Changes to an antibody Fv against a Macrococcus NUDIX protein

We start with an antibody Fv that sits on a NUDIX domain-containing protein from Macrococcus, touching it with both its heavy and light chains. None of these antibodies has been made or tested, and every structure and outcome is computed.

Here is the target: MIWNGVSAIVIKNSKLLIVKSKSENKWSIPTGGIEAGESKEEALVREVHEETGYKVNIIRHVKQMKKKVKEYDVTVDYFYCNIIGGQLEIIDPDNEIAQVKWIEKDEYNKLNWLYPEDKEMIFNYL

And here is the starting design: VH: QVQLVQSGAEVKKPGASVKVSCKAFYYRFTSLFIHWVRQAPGQGLEWVGWINPFDGETRYAQKFQGRVTMTRDTSISTAYMELSRLRSDDTAVYYCARSISVFGDAFASWGQGTMVTVSS VL: DIQMTQSPSSVSASVGDRVTIACQASQYVDYWLNWYQQRPGKAPQLLIYKTSDLASGVPSRFSGSGSGTDFTLTINSLQPEDFATYYCQQTNSTPLTFGGGTKLEIK

Here is the predicted structure of the unmutated complex.
């Protein structure tokens, strides 16, 4: 099976935008699946807005990661973004986000991460 | 909180069909798979299959292939399981459950169960 | 299909006891192994997923361990509410399969 997703690295004032999963009680950067008829860029902007209330502009594509998770062939595209509007609000039609937070570098390694394999790459932006 | 509410108990004769519903509340119905699990009286848990509510794709345990049909109606956030050519050993509580995440098939949310009794 | 074998099928224990329940898969399931608790007349509830991750709201006296084919649920310092039936489940591949259950009874 194929799953294609996007993840947003959003930095402001030397802080990283992160979200906490309700069901798994762990942190990640804003992330989600690409919907039918949606570009990667459209999916990214939508996911950040739904999960955090913020509007972002994409600065650049950072990386594509491919991995296998069970029977899924997973492809995730990472984008570096800046805030262009909106305000903190969990809109979250999936009801999967418990919390939104801006964290500093010294807090990063103290958190429980949903995707530990991404930790080192994302840390380099702090 | 995420909630799954199932239709009421059913009594059926052998050879009939039953259709159980599972209505989802407080999340985007199309985002995660709905699984069906049954439990005969005094017995363990048996996976029947899943439906992806987004596109209607299904997968059934081989034992049920040809007798079970899973469908959904996204306009009312409801999944259905229909089991045909019922026999007495289909008597069970039928549960719907939602997966915890896209790749994890752990069942974090369960319906209350629907008793289906098949008797002459 | 992957067969899941639980042992024991039942156990009697007292409040405060430590209980260990084993689950063995007939084929490799990596870490895709879950544990459920079921009280009489109720739907199952998720306790542990991915071998050792506690589900939201589950007390820390529950723990899971293992990998590949051999898995363990441990309950430290049993409480009255822990007397129930426990099921393991593999989700590595379809059909998703459950163990036969372990009934935990008060001594």
């Amino acid at each position: 099976m194929i799953w294609n997703g996007v993840s947003a690295i959003v930095i402001k004032n030397s802080k990283l935008l992160i979200v906490k999963s309700k069901s798994e009680n762990k942190w990640s950067i804003p992330t989600g699946g690409i919907e039918a008829g949606e570009s990667k860029e459209e999916a990214l902007v939508r996911e950040v807005h739904e999960e955090t209330g913020y509007k972002v502009n994409i600065i650049r594509h950072v990386k594509q990661m491919k991995k296998k998770v069970k029977e899924y062939d997973v492809t995730v595209d990472y984008f570096y973004c800046n805030i262009i509007g909106g305000q903190l609000e969990i809109i979250d039609p999936d009801n999967e986000i418990a919390q939104v937070k801006w964290i500093e570098k010294d807090e990063y390694n103290k958190l429980n991460w949903l995707y530990p394999e991404d930790k080192e790459m994302i840390f380099n932006y702090l | 909180q995420v909630q799954l509410v199932q239709s009421g108990a059913e009594v059926k004769k052998p050879g009939a069909s039953v259709k159980v519903s599972c209505k989802a509340f407080y999340y985007r119905f199309t985002s995660l798979f709905i699984h069906w699990v049954r439990q005969a009286p005094g017995q363990g848990l048996e996976w029947v299959g899943w439906i992806n509510p987004f596109d209607g794709e299904t997968r059934y345990a081989q034992k049920f292939q040809g007798r079970v049909t899973m469908t959904r109606d996204t306009s009312i956030s409801t999944a259905y399981m229909e089991l045909s050519r019922l026999r007495s050993d289909d008597t069970a509580v039928y549960y719907c459950a939602r997966s915890i995440s896209v790749f994890g098939d752990a069942f974090a949310s369960w319906g209350q169960g629907t008793m289906v009794t098949v008797s002459s | 299909d992957i067969q899941m074998t639980q042992s024991p099928s039942s156990v009697s224990a007292s409040v405060g006891d430590r209980v260990t329940i084993a689950c063995q898969a007939s084929q490799y399931v990596d870490y895709w192994l879950n544990w459920y608790q079921q009280r009489p007349g109720k739907a199952p509830q998720l306790l542990i997923y991915k071998t050792s991750d506690l589900a939201s709201g589950v007390p820390s006296r529950f723990s899971g361990s293992g990998s590949g084919t051999d898995f363990t649920l441990t309950i430290n310092s049993l409480q009255p509410e822990d007397f129930a039936t426990y099921y393991c489940q593999q989700t590595n591949s379809t059909p998703l399969t459950f163990g036969g259950g372990t009934k935990l009874e008060i001594k």

Antibody residues carry H: for the heavy chain or L: for the light chain, and residues without a prefix belong to the target. Numbering runs sequentially along each chain and follows no antibody scheme.

Let's walk around the interface. In CDR-H1, H:R28 forms salt bridges with E35, E50 and D94, and lies against P93 and D94, with the positive R46 nearby. H:S31 hydrogen-bonds to D94, and H:Y26 has a backbone hydrogen bond with N95. From CDR-H2, H:R59 pairs with E71.

In CDR-H3, H:I100 rests on S23 and E24, H:V102 on W3, and H:F103 among W3, V69, Y72 and V74, while H:D105 pairs with K70. The light chain also reaches K70, through L:W32 and L:T91. Further along, L:Y49 and L:K50 meet E24, and L:D53 meets K26. We compare each mutant with the parent sequence, meaning the best design up to that point.

1. The predicted interaction made by the H:I100L mutant keeps about the strength of the parent sequence. Isoleucine lies against both S23 and E24 in a target loop and has a backbone hydrogen bond with S23. Leucine, the same size but branched farther from the backbone, keeps only the packing against S23. The lost contacts seem to cost little, but with no gain, isoleucine stays.

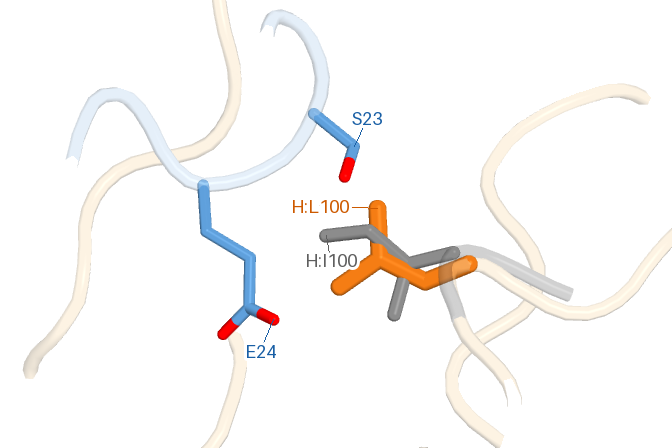
H:I100L beside S23 and E24, with the old side chain in gray, the new one in orange and target residues in blue. Each close-up shows one of several predicted models, with close polar atoms joined by dashes; the text goes by what most predictions agree on, which may be fewer bonds.

2. As long as H:F54Y is included, the antibody is expected to outbind the parent sequence. The phenylalanine in CDR-H2 only grazes A36, a loop residue. Tyrosine settles against it and hydrogen-bonds to its backbone. A loop can leave backbone groups free to take a partner, so the added hydroxyl plausibly anchors a ring that was already close. We carry this change forward.

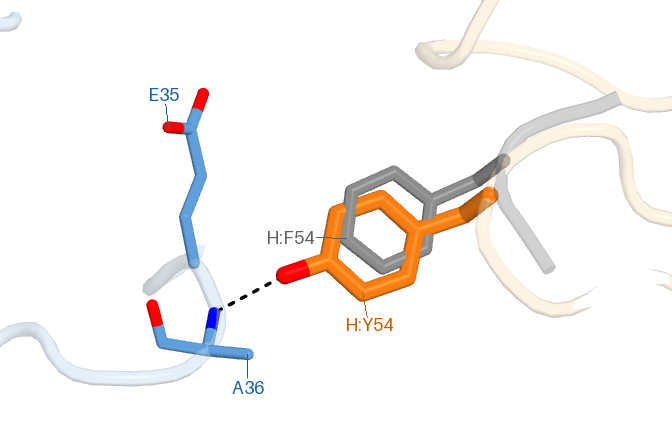
H:F54Y with target residues E35 and A36.

3. L:T91D, compared with the parent sequence, is predicted to enhance affinity for the target. This CDR-L3 position keeps its backbone hydrogen bond with K70, and aspartate adds a salt bridge to the same lysine. Elsewhere, L:Y49 loses its hydrogen bond to E24. The new charge pair apparently outweighs that loss, and the aspartate joins the parent sequence.

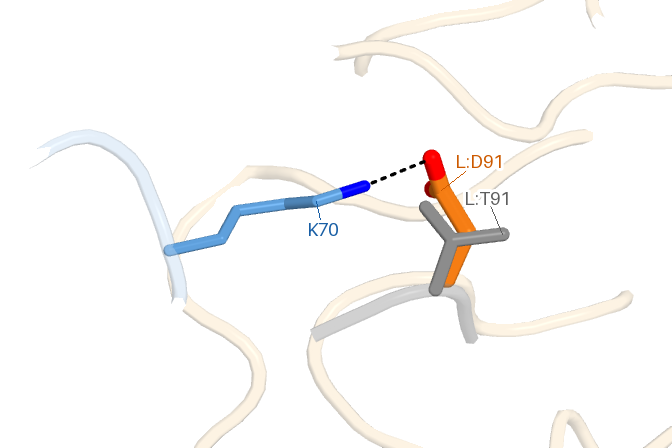
L:T91D next to the target's K70.

4. With H:I100L introduced into this updated parent sequence, the computed affinity rises. Isoleucine by now only brushes S23, whereas leucine sits snugly against it, although a salt bridge between H:R98 and E96 disappears. Notice that the same change was neutral before H:F54Y and L:T91D were in place. One reading is that the loop now sits a little differently, leaving isoleucine with less to offer. This time we keep the leucine.

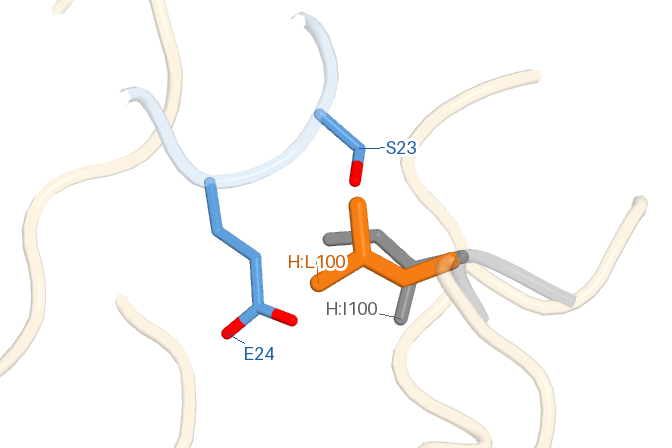
H:I100L with target residues S23 and E24.

5. The sequence containing H:Y26F is modelled to bind the target about as tightly as before. Removing the hydroxyl from this CDR-H1 residue leaves the backbone hydrogen bond with N95 intact. That suggests the hydroxyl contributes little here, and the parent sequence keeps its tyrosine.

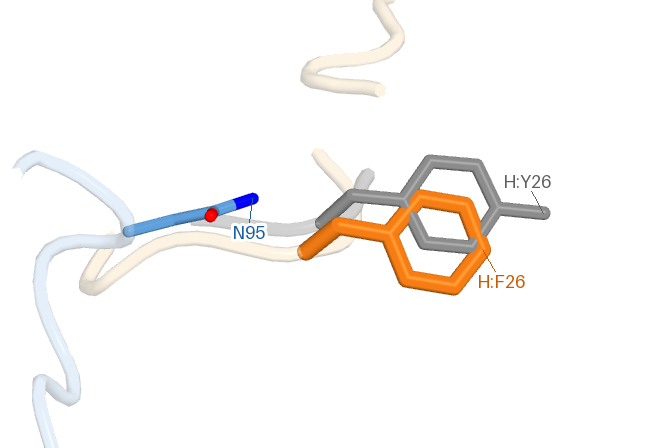
H:Y26F beside the target's N95.

6. The antibody with H:F103A is a far weaker predicted hit than the parent sequence. Phenylalanine reaches from CDR-H3 into a hydrophobic patch on the target's strands, formed by W3, V69, Y72 and V74, and has a backbone hydrogen bond with K70. The alanine mutant cannot be placed on the target with any certainty, so we have no new contacts to read. A methyl group probably covers too little of that patch to hold the complex together. Phenylalanine stays.

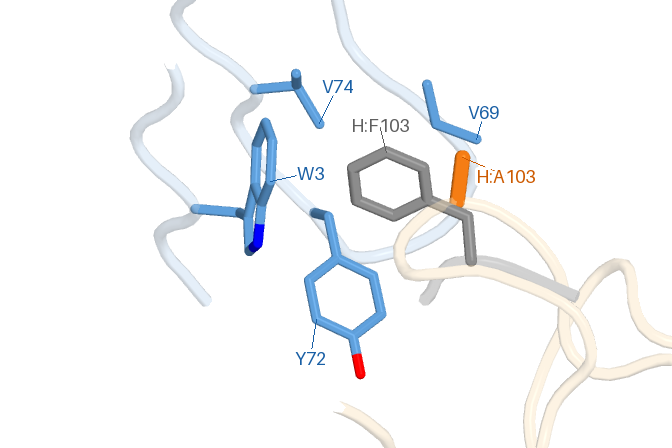
H:F103A with target residues W3, V69, Y72 and V74.

7. The modelled interaction made by the H:G104I mutant gains strength over the parent sequence. Glycine, with no side chain, makes only glancing contact with K70. Isoleucine extends from CDR-H3 to lie against E24. Even a glutamate has a nonpolar stretch behind its charge, and covering it may explain the gain, despite L:K50 now sitting near the similarly charged K26. We take the isoleucine forward.

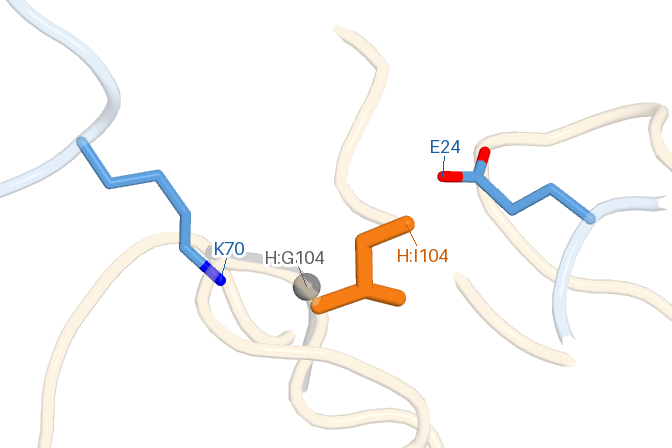
H:G104I with the target's E24 and K70.

8. As long as it carries H:Y27I, the antibody is expected to fall far short of the parent sequence. The tyrosine in CDR-H1 rests against D94, while isoleucine only skims P93 and D94. A shorter, branched side chain probably cannot reproduce that fit against the target loop, which the neighboring H:R28 also engages. We keep the tyrosine.

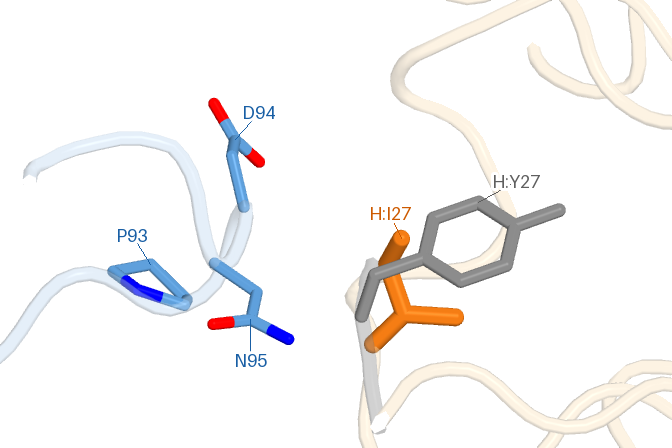
H:Y27I near target residues P93, D94 and N95.

9. H:Y26V, set against the parent sequence, is predicted to reduce affinity sharply. The backbone hydrogen bond with N95 goes, and valine finds no lasting contact of its own. New packing between H:Y27 and P93 does not compensate. Since tyrosine and phenylalanine both support the N95 bond, an aromatic ring may help hold this stretch of backbone in position. The change is dropped.

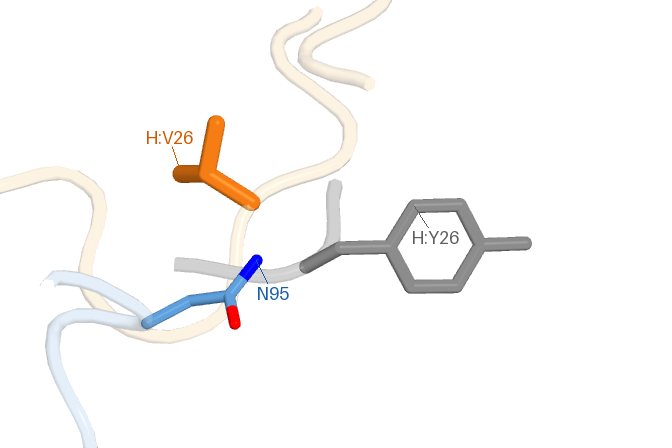
H:Y26V with target residue N95.

10. With H:F103L introduced, the predicted affinity falls. Leucine still contacts W3, V69 and Y72 and keeps the backbone hydrogen bond with K70, but it no longer reaches V74. Elsewhere, H:I104 comes away from E24, and L:T94 gains a backbone hydrogen bond with E71. The loss is milder than with alanine, which fits the idea that fuller coverage of the hydrophobic patch is better. We stay with phenylalanine.

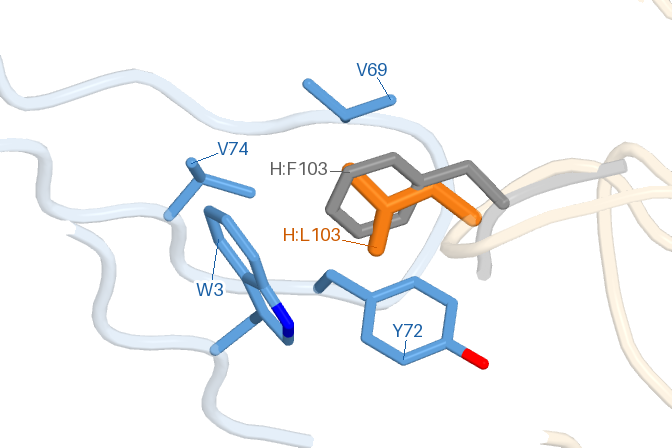
H:F103L among the target's W3, V69, Y72 and V74.

11. The sequence containing H:I104Y is computed to bind the target much more loosely. Tyrosine lies against E24, as isoleucine does, and L:Y49 even regains its hydrogen bond to E24, so the contacts don't explain this result. Perhaps the site suits a medium aliphatic side chain, with glycine too small and tyrosine too bulky. Isoleucine remains.

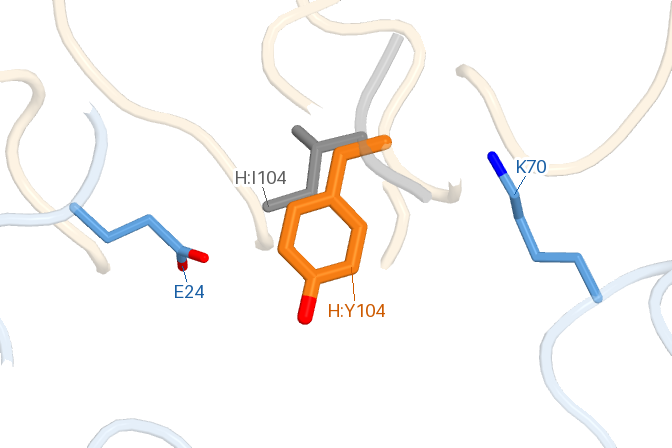
H:I104Y with target residues E24 and K70.

12. The antibody with H:D55S is predicted to be a hit comparable to the parent sequence. Neither aspartate nor serine at this CDR-H2 position makes a persistent contact with the target. The charge seems to matter little, even right beside H:Y54, and we leave the aspartate in place.

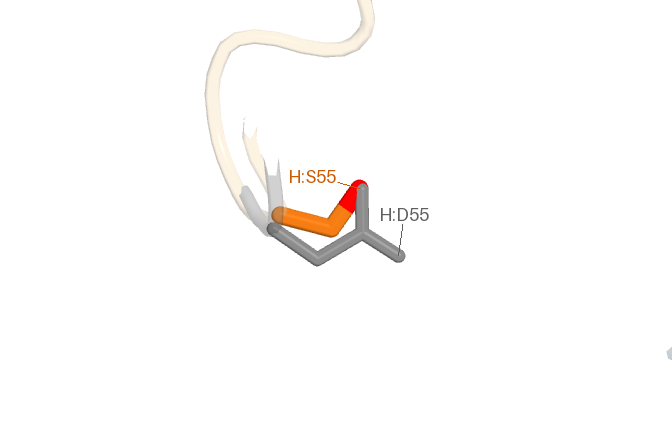
H:D55S, with no target residue close enough to be drawn.

13. The predicted interaction made by the H:Y27F mutant loses strength against the parent sequence. Tyrosine's packing against D94 gives way to faint contacts with P93, D94 and N95. Phenylalanine costs less than isoleucine did, so the ring probably supplies part of the fit, with the hydroxyl helping to seat it. Recall that the same swap was neutral next door, at H:Y26. Tyrosine is retained.

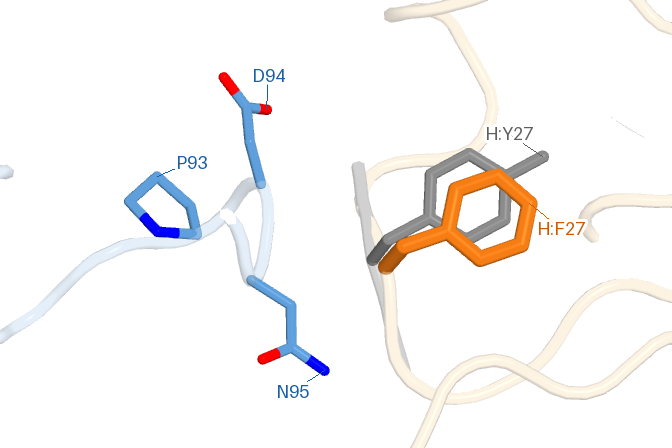
H:Y27F beside the target's P93, D94 and N95.

14. With L:N92Y included, the antibody is expected to track the parent sequence closely. Asparagine in CDR-L3 is only just in contact with K70, and the same is true of tyrosine. The larger side chain apparently finds nothing more to hold, so we do not adopt it.

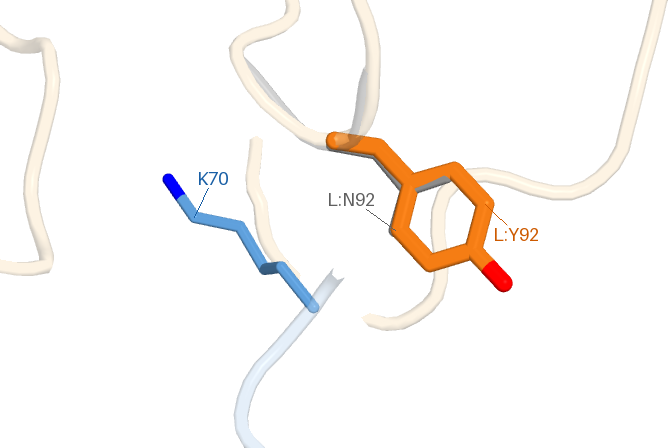
L:N92Y with target residue K70.

15. H:S101H, compared with the parent sequence, is predicted to lower affinity. Serine in CDR-H3 lightly touches S23 and E24, whereas histidine lies against E96. That new contact does not by itself account for a loss. The ring may be awkward to accommodate in this part of the loop, and we keep the serine.

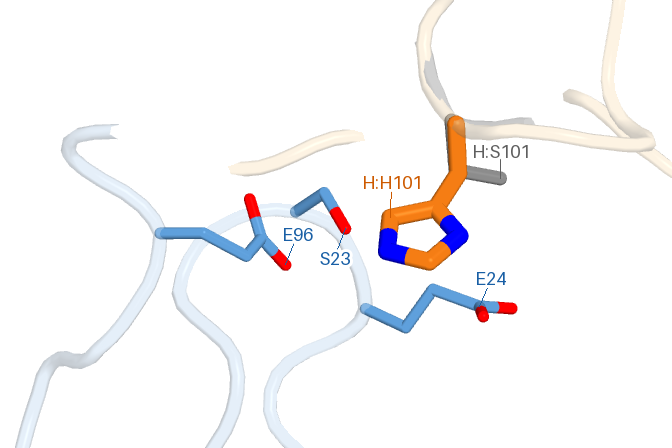
H:S101H with the target's S23, E24 and E96.

16. With L:Y49N introduced, the modelled affinity holds about steady. This framework tyrosine rests against E24, and the smaller asparagine has no stable contact with the target. That packing seems dispensable, perhaps because H:I104 and L:K50 also engage E24. The parent sequence stays as it is.

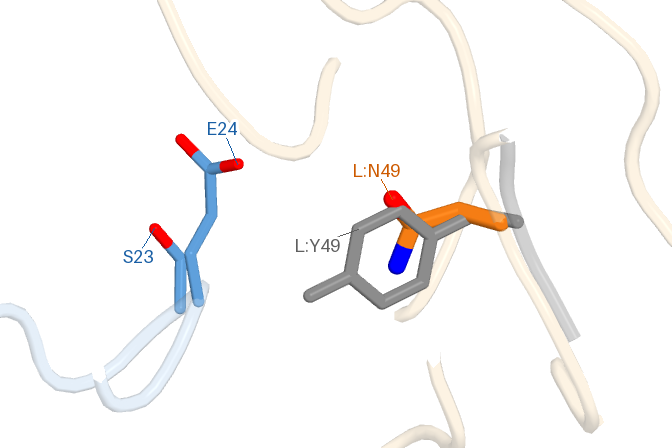
L:Y49N near target residues S23 and E24.

That brings us to the best design of the series. It carries H:F54Y, H:I100L, H:G104I and L:T91D, and it is predicted to bind far better than the starting design, with a confidently modelled interface.

Here is its sequence: VH: QVQLVQSGAEVKKPGASVKVSCKAFYYRFTSLFIHWVRQAPGQGLEWVGWINPYDGETRYAQKFQGRVTMTRDTSISTAYMELSRLRSDDTAVYYCARSLSVFIDAFASWGQGTMVTVSS VL: DIQMTQSPSSVSASVGDRVTIACQASQYVDYWLNWYQQRPGKAPQLLIYKTSDLASGVPSRFSGSGSGTDFTLTINSLQPEDFATYYCQQDNSTPLTFGGGTKLEIK

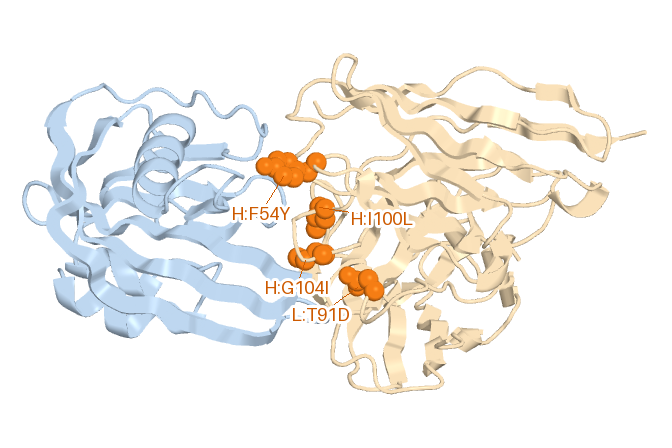
The whole final complex, with the target in pale blue, the antibody in pale orange and the side chains changed by H:F54Y, H:I100L, H:G104I and L:T91D as orange spheres.

So what does this target want from a binder? The predictions favor a large hydrophobic ring, H:F103, on the patch formed by W3, V69, Y72 and V74. Along the loop from P93 to N95, they favor an aromatic residue at H:26 and tyrosine at H:27. Around those anchors they prefer tyrosine at H:54 to reach the backbone of A36, aspartate at L:91 to join H:D105 at K70, and isoleucine at H:104 against E24. Leucine at H:100 helps against S23, though only in the later background tried. The salt bridges from H:R28, H:R59, L:K50 and L:D53 are present at both start and finish, but no mutant tests their worth.

The predictions argue against shrinking H:F103, putting branched aliphatic residues at H:26 or H:27, removing the hydroxyl of H:Y27, or placing bulky rings at H:101 or H:104. They leave more freedom at H:55, L:49 and L:92, where the changes tried make little difference.